# Designing an antibody Fv against a DUF2007 domain-containing protein

The target is a DUF2007 domain-containing protein from unclassified Rickettsiales.

Target sequence: MKILVKTNELIFLSWVKHQLNQNDINFLVFDEFISSTEGNINAFPVRVLVSENDYEKAKKLITRKESTEN

Starting Fv, with VH and VL each numbered sequentially: VH: EVQLVESGGGLVQPGGSLRLSCAASGYTFGDYFMHWVRQAPGKGLEWVGMILPYNGLTRFNPNFKDRFTISADTSKNTAYLQMNSLRAEDTAVYYCATGGGPGFYLDYWGQGTLVTVSS VL: DIQMTQSPSSLSASVGDRVTITCKSSQSLYYSNTGKNALAWYQQKPGKAPKLLIYWASSLESGVPSRFSGSGSGTDFTLTISSLQPEDFATYYCQQGLTLPLTFGQGTKVEIK

This is the structural model for those sequences.
Amino acid sequence: MKILVKTNELIFLSWVKHQLNQNDINFLVFDEFISSTEGNINAFPVRVLVSENDYEKAKKLITRKESTEN
Amino acid sequence: EVQLVESGGGLVQPGGSLRLSCAASGYTFGDYFMHWVRQAPGKGLEWVGMILPYNGLTRFNPNFKDRFTISADTSKNTAYLQMNSLRAEDTAVYYCATGGGPGFYLDYWGQGTLVTVSS
Amino acid sequence: DIQMTQSPSSLSASVGDRVTITCKSSQSLYYSNTGKNALAWYQQKPGKAPKLLIYWASSLESGVPSRFSGSGSGTDFTLTISSLQPEDFATYYCQQGLTLPLTFGQGTKVEIK
């Protein structure tokens, strides 16, 4: 499993999860409750993880403007 | 071809209300952020807020939180900006713009609709 | 909030000139997930909507002429037009996309000399 994104911005997190779901990419989400309920003391970013096999597909999906770099 | 078309602008008196529409086509409306950005005559750009249409989650510039709301109707591929308690300083061209991903870049914009708040 | 300051506020230039516009943010725009800076440049002509030119500080949007380039990192960013063309007389805005609320520079108007 590889970390796809780290974020505390819930609208962006919702978008990432939606993109992965719409493209049938399995993912795990860690620390979601801590970020939404703890305020600044436990400001661990929410992490979205995908399999190593799905990582490049998922990365291209959520950063489609990144294609001009390669 | 992505197209965004704003409508609903016009002349309104101070204290009044107005609802702007942004009709979207050429992409899956629910899958990308929709933003509202305004520009007062002769002035720069100011971000008003955004919505993720598939679930209705919103974010606002704090300057507008109590007076403006953003909504979307995915069955009509349309986002809305509801403006209440309008003031002269709200006179501006209002744009909708879409984008996704980290970086929140705004890659497609509508033509804008003018809102004039004057007695 | 991250403040964005552009300079100059306006400039006059001739066709063929090299034009440089700077944008400074009050905080670093570095985004660790991508290793890039969340900075965009827009061009706006009178009566028209802004048009995206550059994203991630240096990536050129599709259809934008190669005479436009972006550079910089952290808090200091530059838009360069290598050889100004008649259609490039416009107002240019930078925008940070690291944090909400999104914020823009105040604009730089490029005028014919």
């Amino acid at each position: 499993m590889k970390i796809l994104v780290k974020t505390n911005e819930l609208i962006f997190l919702s978008w990432v999860k939606h993109q992965l779901n719409q493209n049938d990419i399995n993912f795990l989400v860690f620390d979601e409750f801590i970020s939404s309920t703890e305020g600044n003391i436990n400001a661990f970013p929410v992490r979205v993880l995908v399999s190593e096999n799905d990582y490049e597909k998922a990365k291209k999906l959520i950063t489609r403007k990144e294609s001009t770099e390669n | 071809e992505v197209q965004l078309v704003e409508s609903g602008g016009g002349l309104v008196q101070p204290g009044g209300s107005l609802r702007l529409s942004c009709a979207a086509s050429g992409y899956t409306f629910g899958d990308y952020f929709m933003h509202w950005v305004r520009q007062a005559p002769g002035k720069g750009l100011e971000w008003v807020g955004m919505i993720l249409p598939y679930n209705g989650l919103t974010r606002f510039n704090p300057n507008f939180k109590d007076r403006f709301t953003i909504s979307a109707d995915t069955s009509k591929n349309t986002a809305y900006l509801q403006m209440n308690s309008l003031r002269a300083e709200d006179t501006a061209v209002y744009y909708c713009a879409t984008g996704g991903g980290p970086g929140f870049y705004l890659d497609y914009w509508g033509q804008g609709t003018l809102v004039t708040v004057s007695s | 909030d991250i403040q964005m300051t552009q300079s100059p506020s306006s400039l006059s230039a001739s066709v063929g000139d090299r034009v440089t516009i700077t944008c400074k943010s009050s905080q670093s725009l570095y985004y660790s997930n991508t290793g890039k800076n969340a900075l965009a440049w827009y061009q706006q002509k009178p009566g028209k909507a802004p048009k995206l030119l550059i994203y991630w500080a240096s990536s050129l949007e599709s259809g934008v002429p190669s005479r436009f380039s972006g550079s910089g990192s952290g808090t200091d960013f530059t838009l360069t037009i290598s050889s100004l063309q008649p259609e490039d007389f416009a107002t240019y805005y930078c925008q940070q996309g690291l944090t909400l609320p999104l914020t823009f520079g105040q604009g730089t108007k490029v005028e014919i000399k």

All structures and outcomes here were computed, and none was checked by experiment.

## Trial 1: VH Y to V at position 54, T to I at 58, Y to H at 105; VL T to V at 34

This set ranked worse than the starting design, the initial reference. VH V54 still touched target H18 but lacked the hydroxyl that had hydrogen-bonded to the target S14 backbone, and VH H105 only grazed target K65. The other changes were peripheral, and none was isolated.

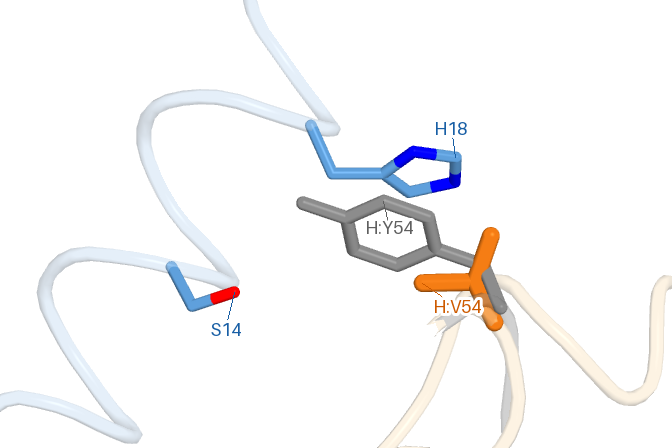
VH Y to V at position 54 near target S14 and H18, with the old side chain gray, the new one orange and target residues blue. In every panel, a dashed line is a polar contact in that particular model; the text follows the consensus of the predictions, so the two can differ.

## Trial 2: VH L to F at position 57, G to S at 101; VL N to I at 33, S to T at 59

The variant ranked far worse and could not be placed reliably on the target. VL N33 had hydrogen-bonded to the target K6 backbone, which an isoleucine side chain cannot do. Crowding at VH 57 or 101, both near the target, may also have mattered.

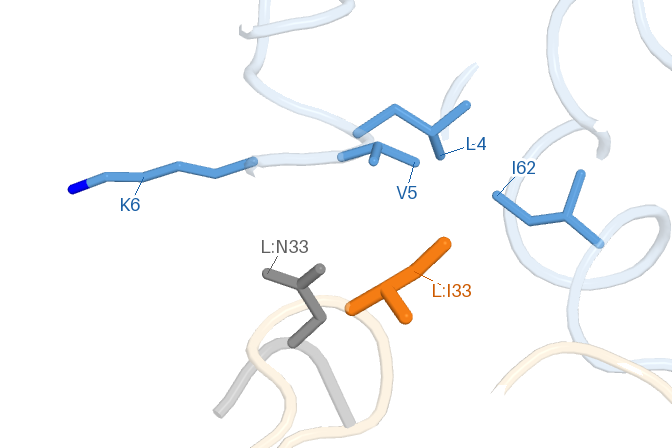
VL N to I at position 33 near target V5 and K6.

## Trial 3: VH Y to F at position 105

The predicted effect was positive, making this the reference. The tyrosine had rested against target K65, whereas phenylalanine made no lasting target contact, so the contacts do not explain the gain.

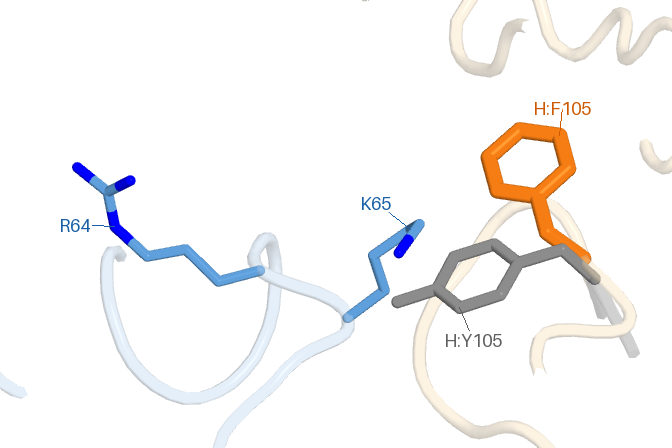
VH Y to F at position 105 near target R64 and K65.

## Trial 4: VH F to G at position 33

Glycine was predicted to bind far worse. The ring's contacts with target I11 and W15 vanished, and VH L52 also lost its packing against target S14 and W15. The ring probably both covered this hydrophobic patch and supported the neighboring loop.

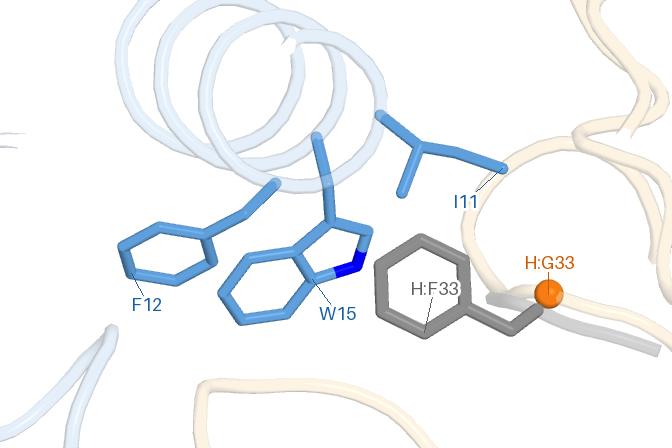
VH F to G at position 33 near target I11, F12 and W15.

## Trial 5: VH F to I at position 104

Isoleucine ranked worse, despite settling against target F12, which phenylalanine had only brushed. Elsewhere, VL N33 lost its hydrogen bond to target K6, and VH D31 its packing on target H18. The local gain may have shifted the wider fit.

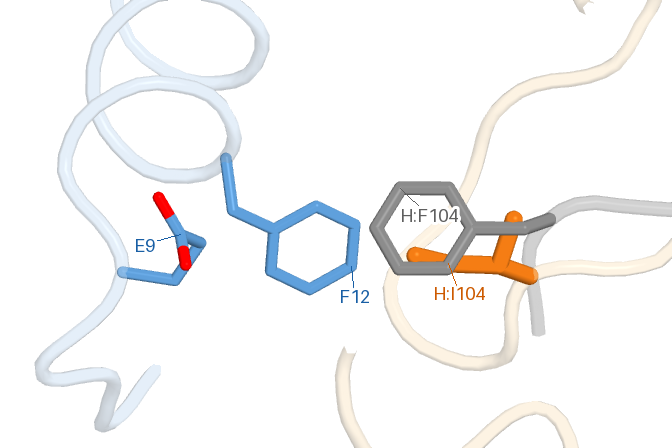
VH F to I at position 104 near target E9 and F12.

## Trial 6: VH N to R at position 55, D to F at 107

The pair ranked far worse, with no dependable binding geometry. Phenylalanine removed the charge behind the salt bridge from VH D107 to target K65, while arginine put a long, charged side chain near target S14. Their effects could not be separated.

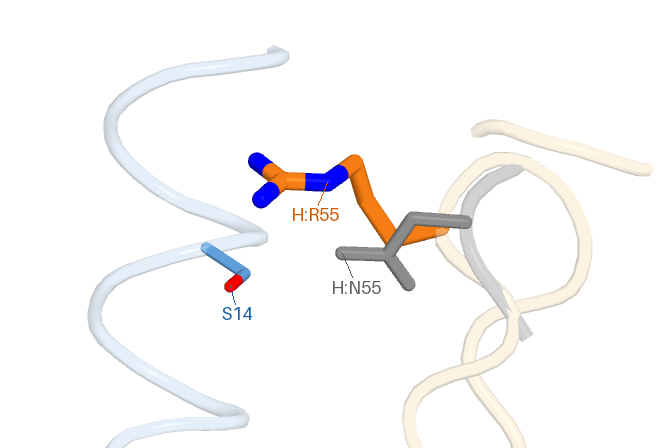
VH N to R at position 55 near target S14, overlaid on the earlier pose.

## Trial 7: VH D to Y at position 31, G to N at 100

Predicted binding was far worse, and the orientation became uncertain. VH D31 had hydrogen-bonded to target H18 and, through backbone contacts, W15 and Q19. Tyrosine may have disrupted that network, or asparagine may have crowded target W15, which VH G100 had skimmed.

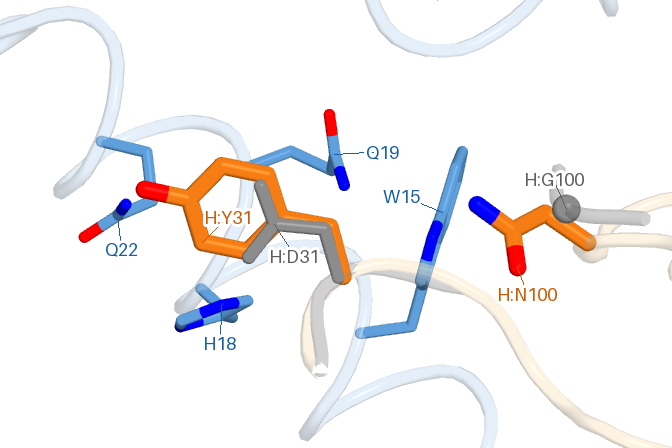
VH D to Y at position 31 and G to N at 100, overlaid on the earlier pose near target W15, H18 and Q19.

## Trial 8: VH L to F at position 57; VL S to N at 59

The predicted effect was negative. VH F57 kept leucine's contact with target I11 and added L10, while VL 59 stayed clear of the target. The contacts offer no explanation for the decline.

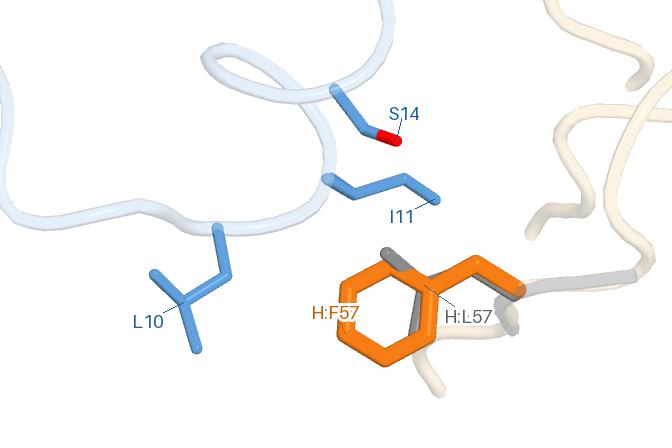
VH L to F at position 57 near target L10 and I11.

## Trial 9: VH Y to F at position 27, T to D at 28, Y to S at 32, L to P at 52

This combination ranked far worse, yielding no trustworthy complex. VH L52 had covered target I11, S14 and W15, so a short, backbone-restricting proline is a plausible cause. VH Y32 had touched the target only lightly, and VH 27 and 28 not consistently, though all could affect loop shape.

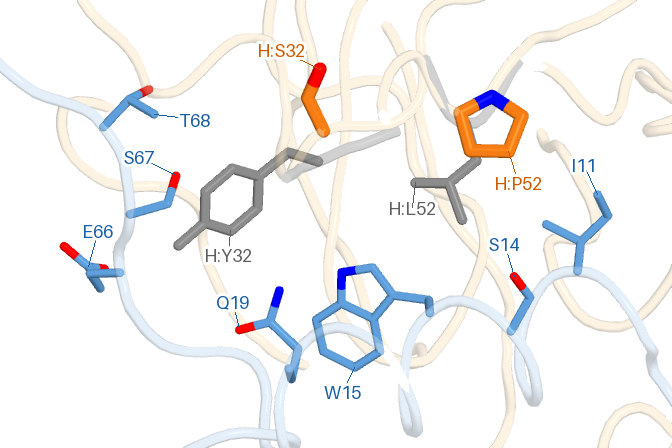
VH L to P at position 52 and Y to S at 32 near target I11, S14, W15 and Q19.

## Trial 10: VH G to L at position 101, P to L at 102

The double leucine was predicted to bind far worse, despite broader contact. VH G101 had lain near target F12, W15 and I62, whereas leucine met T63, R64 and K65. VH L102 kept target F12 and added I62 and T63. Replacing glycine and proline together may have distorted CDR-H3.

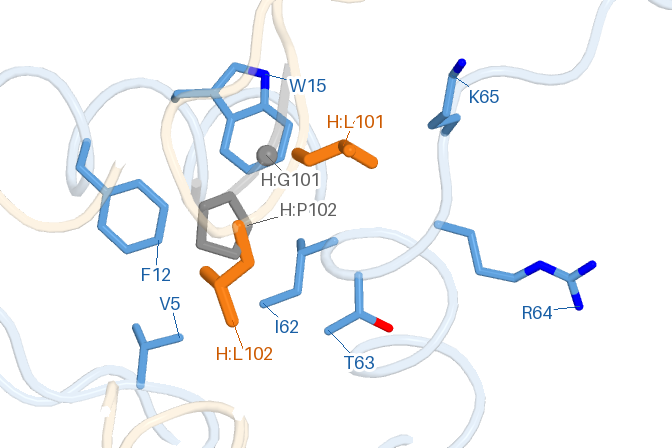
VH G to L at position 101 and P to L at 102 near target F12, W15 and I62 through K65.

## Trial 11: VH L to F at position 52, N to D at 55

These changes ranked better and were carried forward. VH F52 retained target I11, S14 and W15 and reached H18, as suits a broad ring. VH D55 hydrogen-bonded to target S14, which asparagine had only grazed, although VH Y54 lost its bond to that residue's backbone. Either change could have supplied the gain.

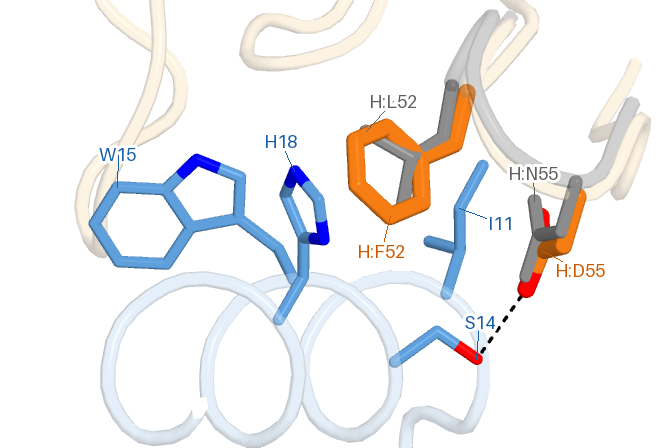
VH L to F at position 52 and N to D at 55 near target I11, S14, W15 and H18.

## Trial 12: VL Y to D at position 55

The predicted effect was about neutral, so the reference stayed. This framework position traded packing against target K65 for a salt bridge with it, apparently an even exchange.

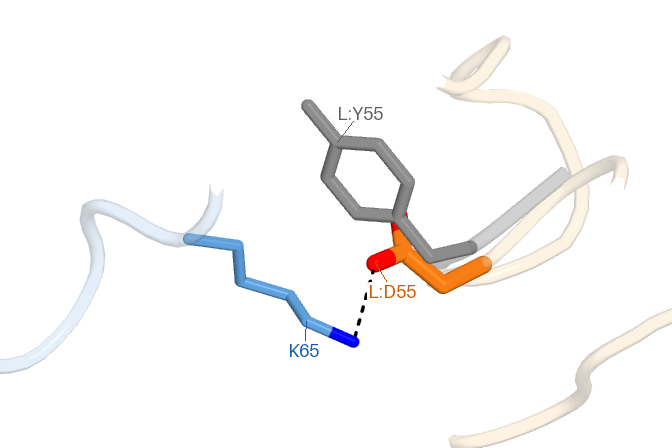
VL Y to D at position 55 near target K65.

## Trial 13: VH G to T at position 30, P to G at 102, D to W at 107; VL Y to D at 55

This variant ranked better and became the reference. VH T30 gained a backbone hydrogen bond with target H18. VH W107 lay against target R64, a favorable partner for an aromatic ring, where aspartate had by then made no stable contact. VH G102 gave up proline's packing on target F12, while VH F104 packed there and VH Y32 met target W15. VL D55 lacked persistent target contact. No single change could be credited.

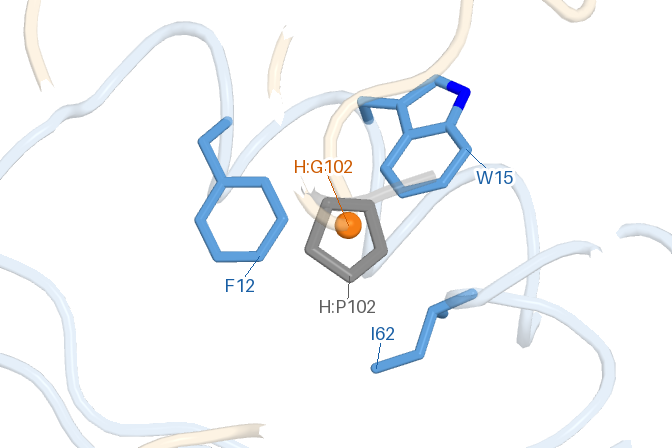
VH P to G at position 102 near target F12, W15 and I62.

## Trial 14: VH W to D at position 107

The reversion ranked about the same and was not kept. A salt bridge to target K65 replaced packing on R64, and VL E61 lost its salt bridge to target R64. Tryptophan therefore seemed unnecessary for the previous gain.

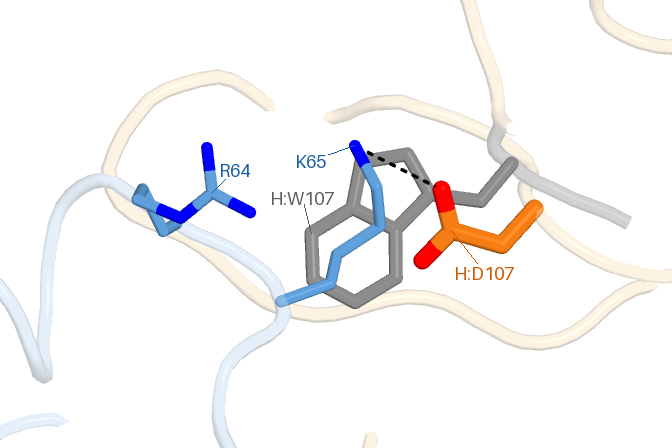
VH W to D at position 107 near target R64 and K65.

## Trial 15: VH L to G at position 57, R to N at 59, G to L at 100; VL S to R at 62

Predicted binding was far worse, with no reliable placement. VH L57 and R59 had both flanked target I11, and R59 had formed a salt bridge with target E9. Losing that coverage and charge is a plausible cause, as is crowding target W15 with VH L100. VL S62 had been peripheral.

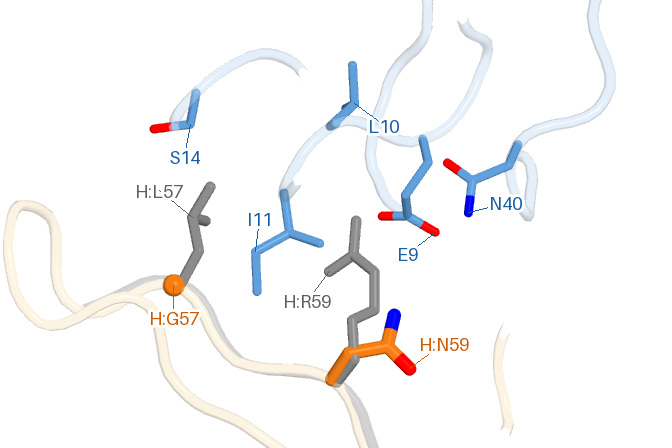
VH R to N at position 59 and L to G at 57, overlaid on the earlier pose near target E9 and I11.

## Trial 16: VH G to L at position 102

The ranking hardly moved, leaving the reference in place. Leucine filled in against target F12, I62 and T63, while VH Y32 lost its packing on target W15. This tolerance points to VH L101 as the problem in trial 10, although the background differed.

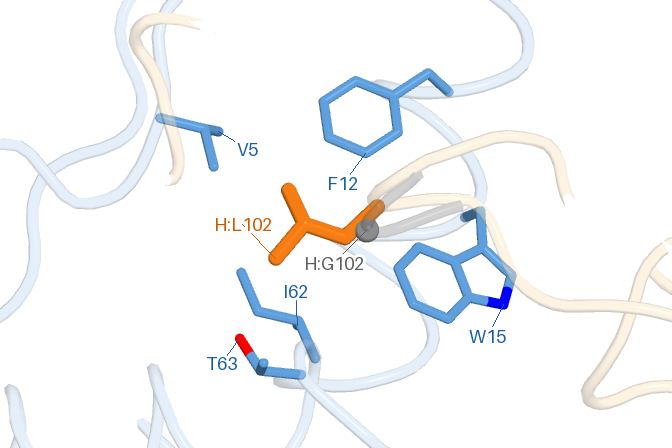
VH G to L at position 102 near target F12, I62 and T63.

## The overall best design

The trial 13 design, which retained the changes from trials 3 and 11, ranked far better than the start and had a confidently predicted interface.

Final sequence: VH: EVQLVESGGGLVQPGGSLRLSCAASGYTFTDYFMHWVRQAPGKGLEWVGMIFPYDGLTRFNPNFKDRFTISADTSKNTAYLQMNSLRAEDTAVYYCATGGGGGFFLWYWGQGTLVTVSS VL: DIQMTQSPSSLSASVGDRVTITCKSSQSLYYSNTGKNALAWYQQKPGKAPKLLIDWASSLESGVPSRFSGSGSGTDFTLTISSLQPEDFATYYCQQGLTLPLTFGQGTKVEIK

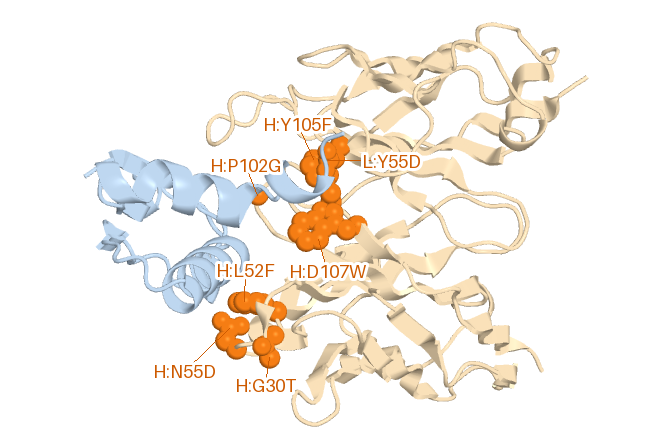
The final complex, with the target pale blue, the binder pale orange and changed side chains as orange spheres.

## What this target wants from a binder

The predictions favor hydrophobic coverage of the target helix around I11, F12 and W15, using aromatic VH F33, F52 and F104 supported by M50 and L57. Of these, VH 33 had the clearest individual evidence. They also favor polar partners around that patch: VH T30 and D31 at target H18, VH D55 at target S14, VH R59 at target E9 and VL N33 at the target K6 backbone.

Near target R64 and K65, aromatic and acidic side chains performed similarly at VH 107 and VL 55, while VH 105 preferred phenylalanine to tyrosine. VH 102 accepted glycine or leucine.

The predictions argue against removing the VH 33 or 104 rings, putting proline at VH 52, or enlarging the glycines at VH 100 and 101, though the proline and glycine warnings rest on combined changes. Added contact alone did not reliably improve predicted binding.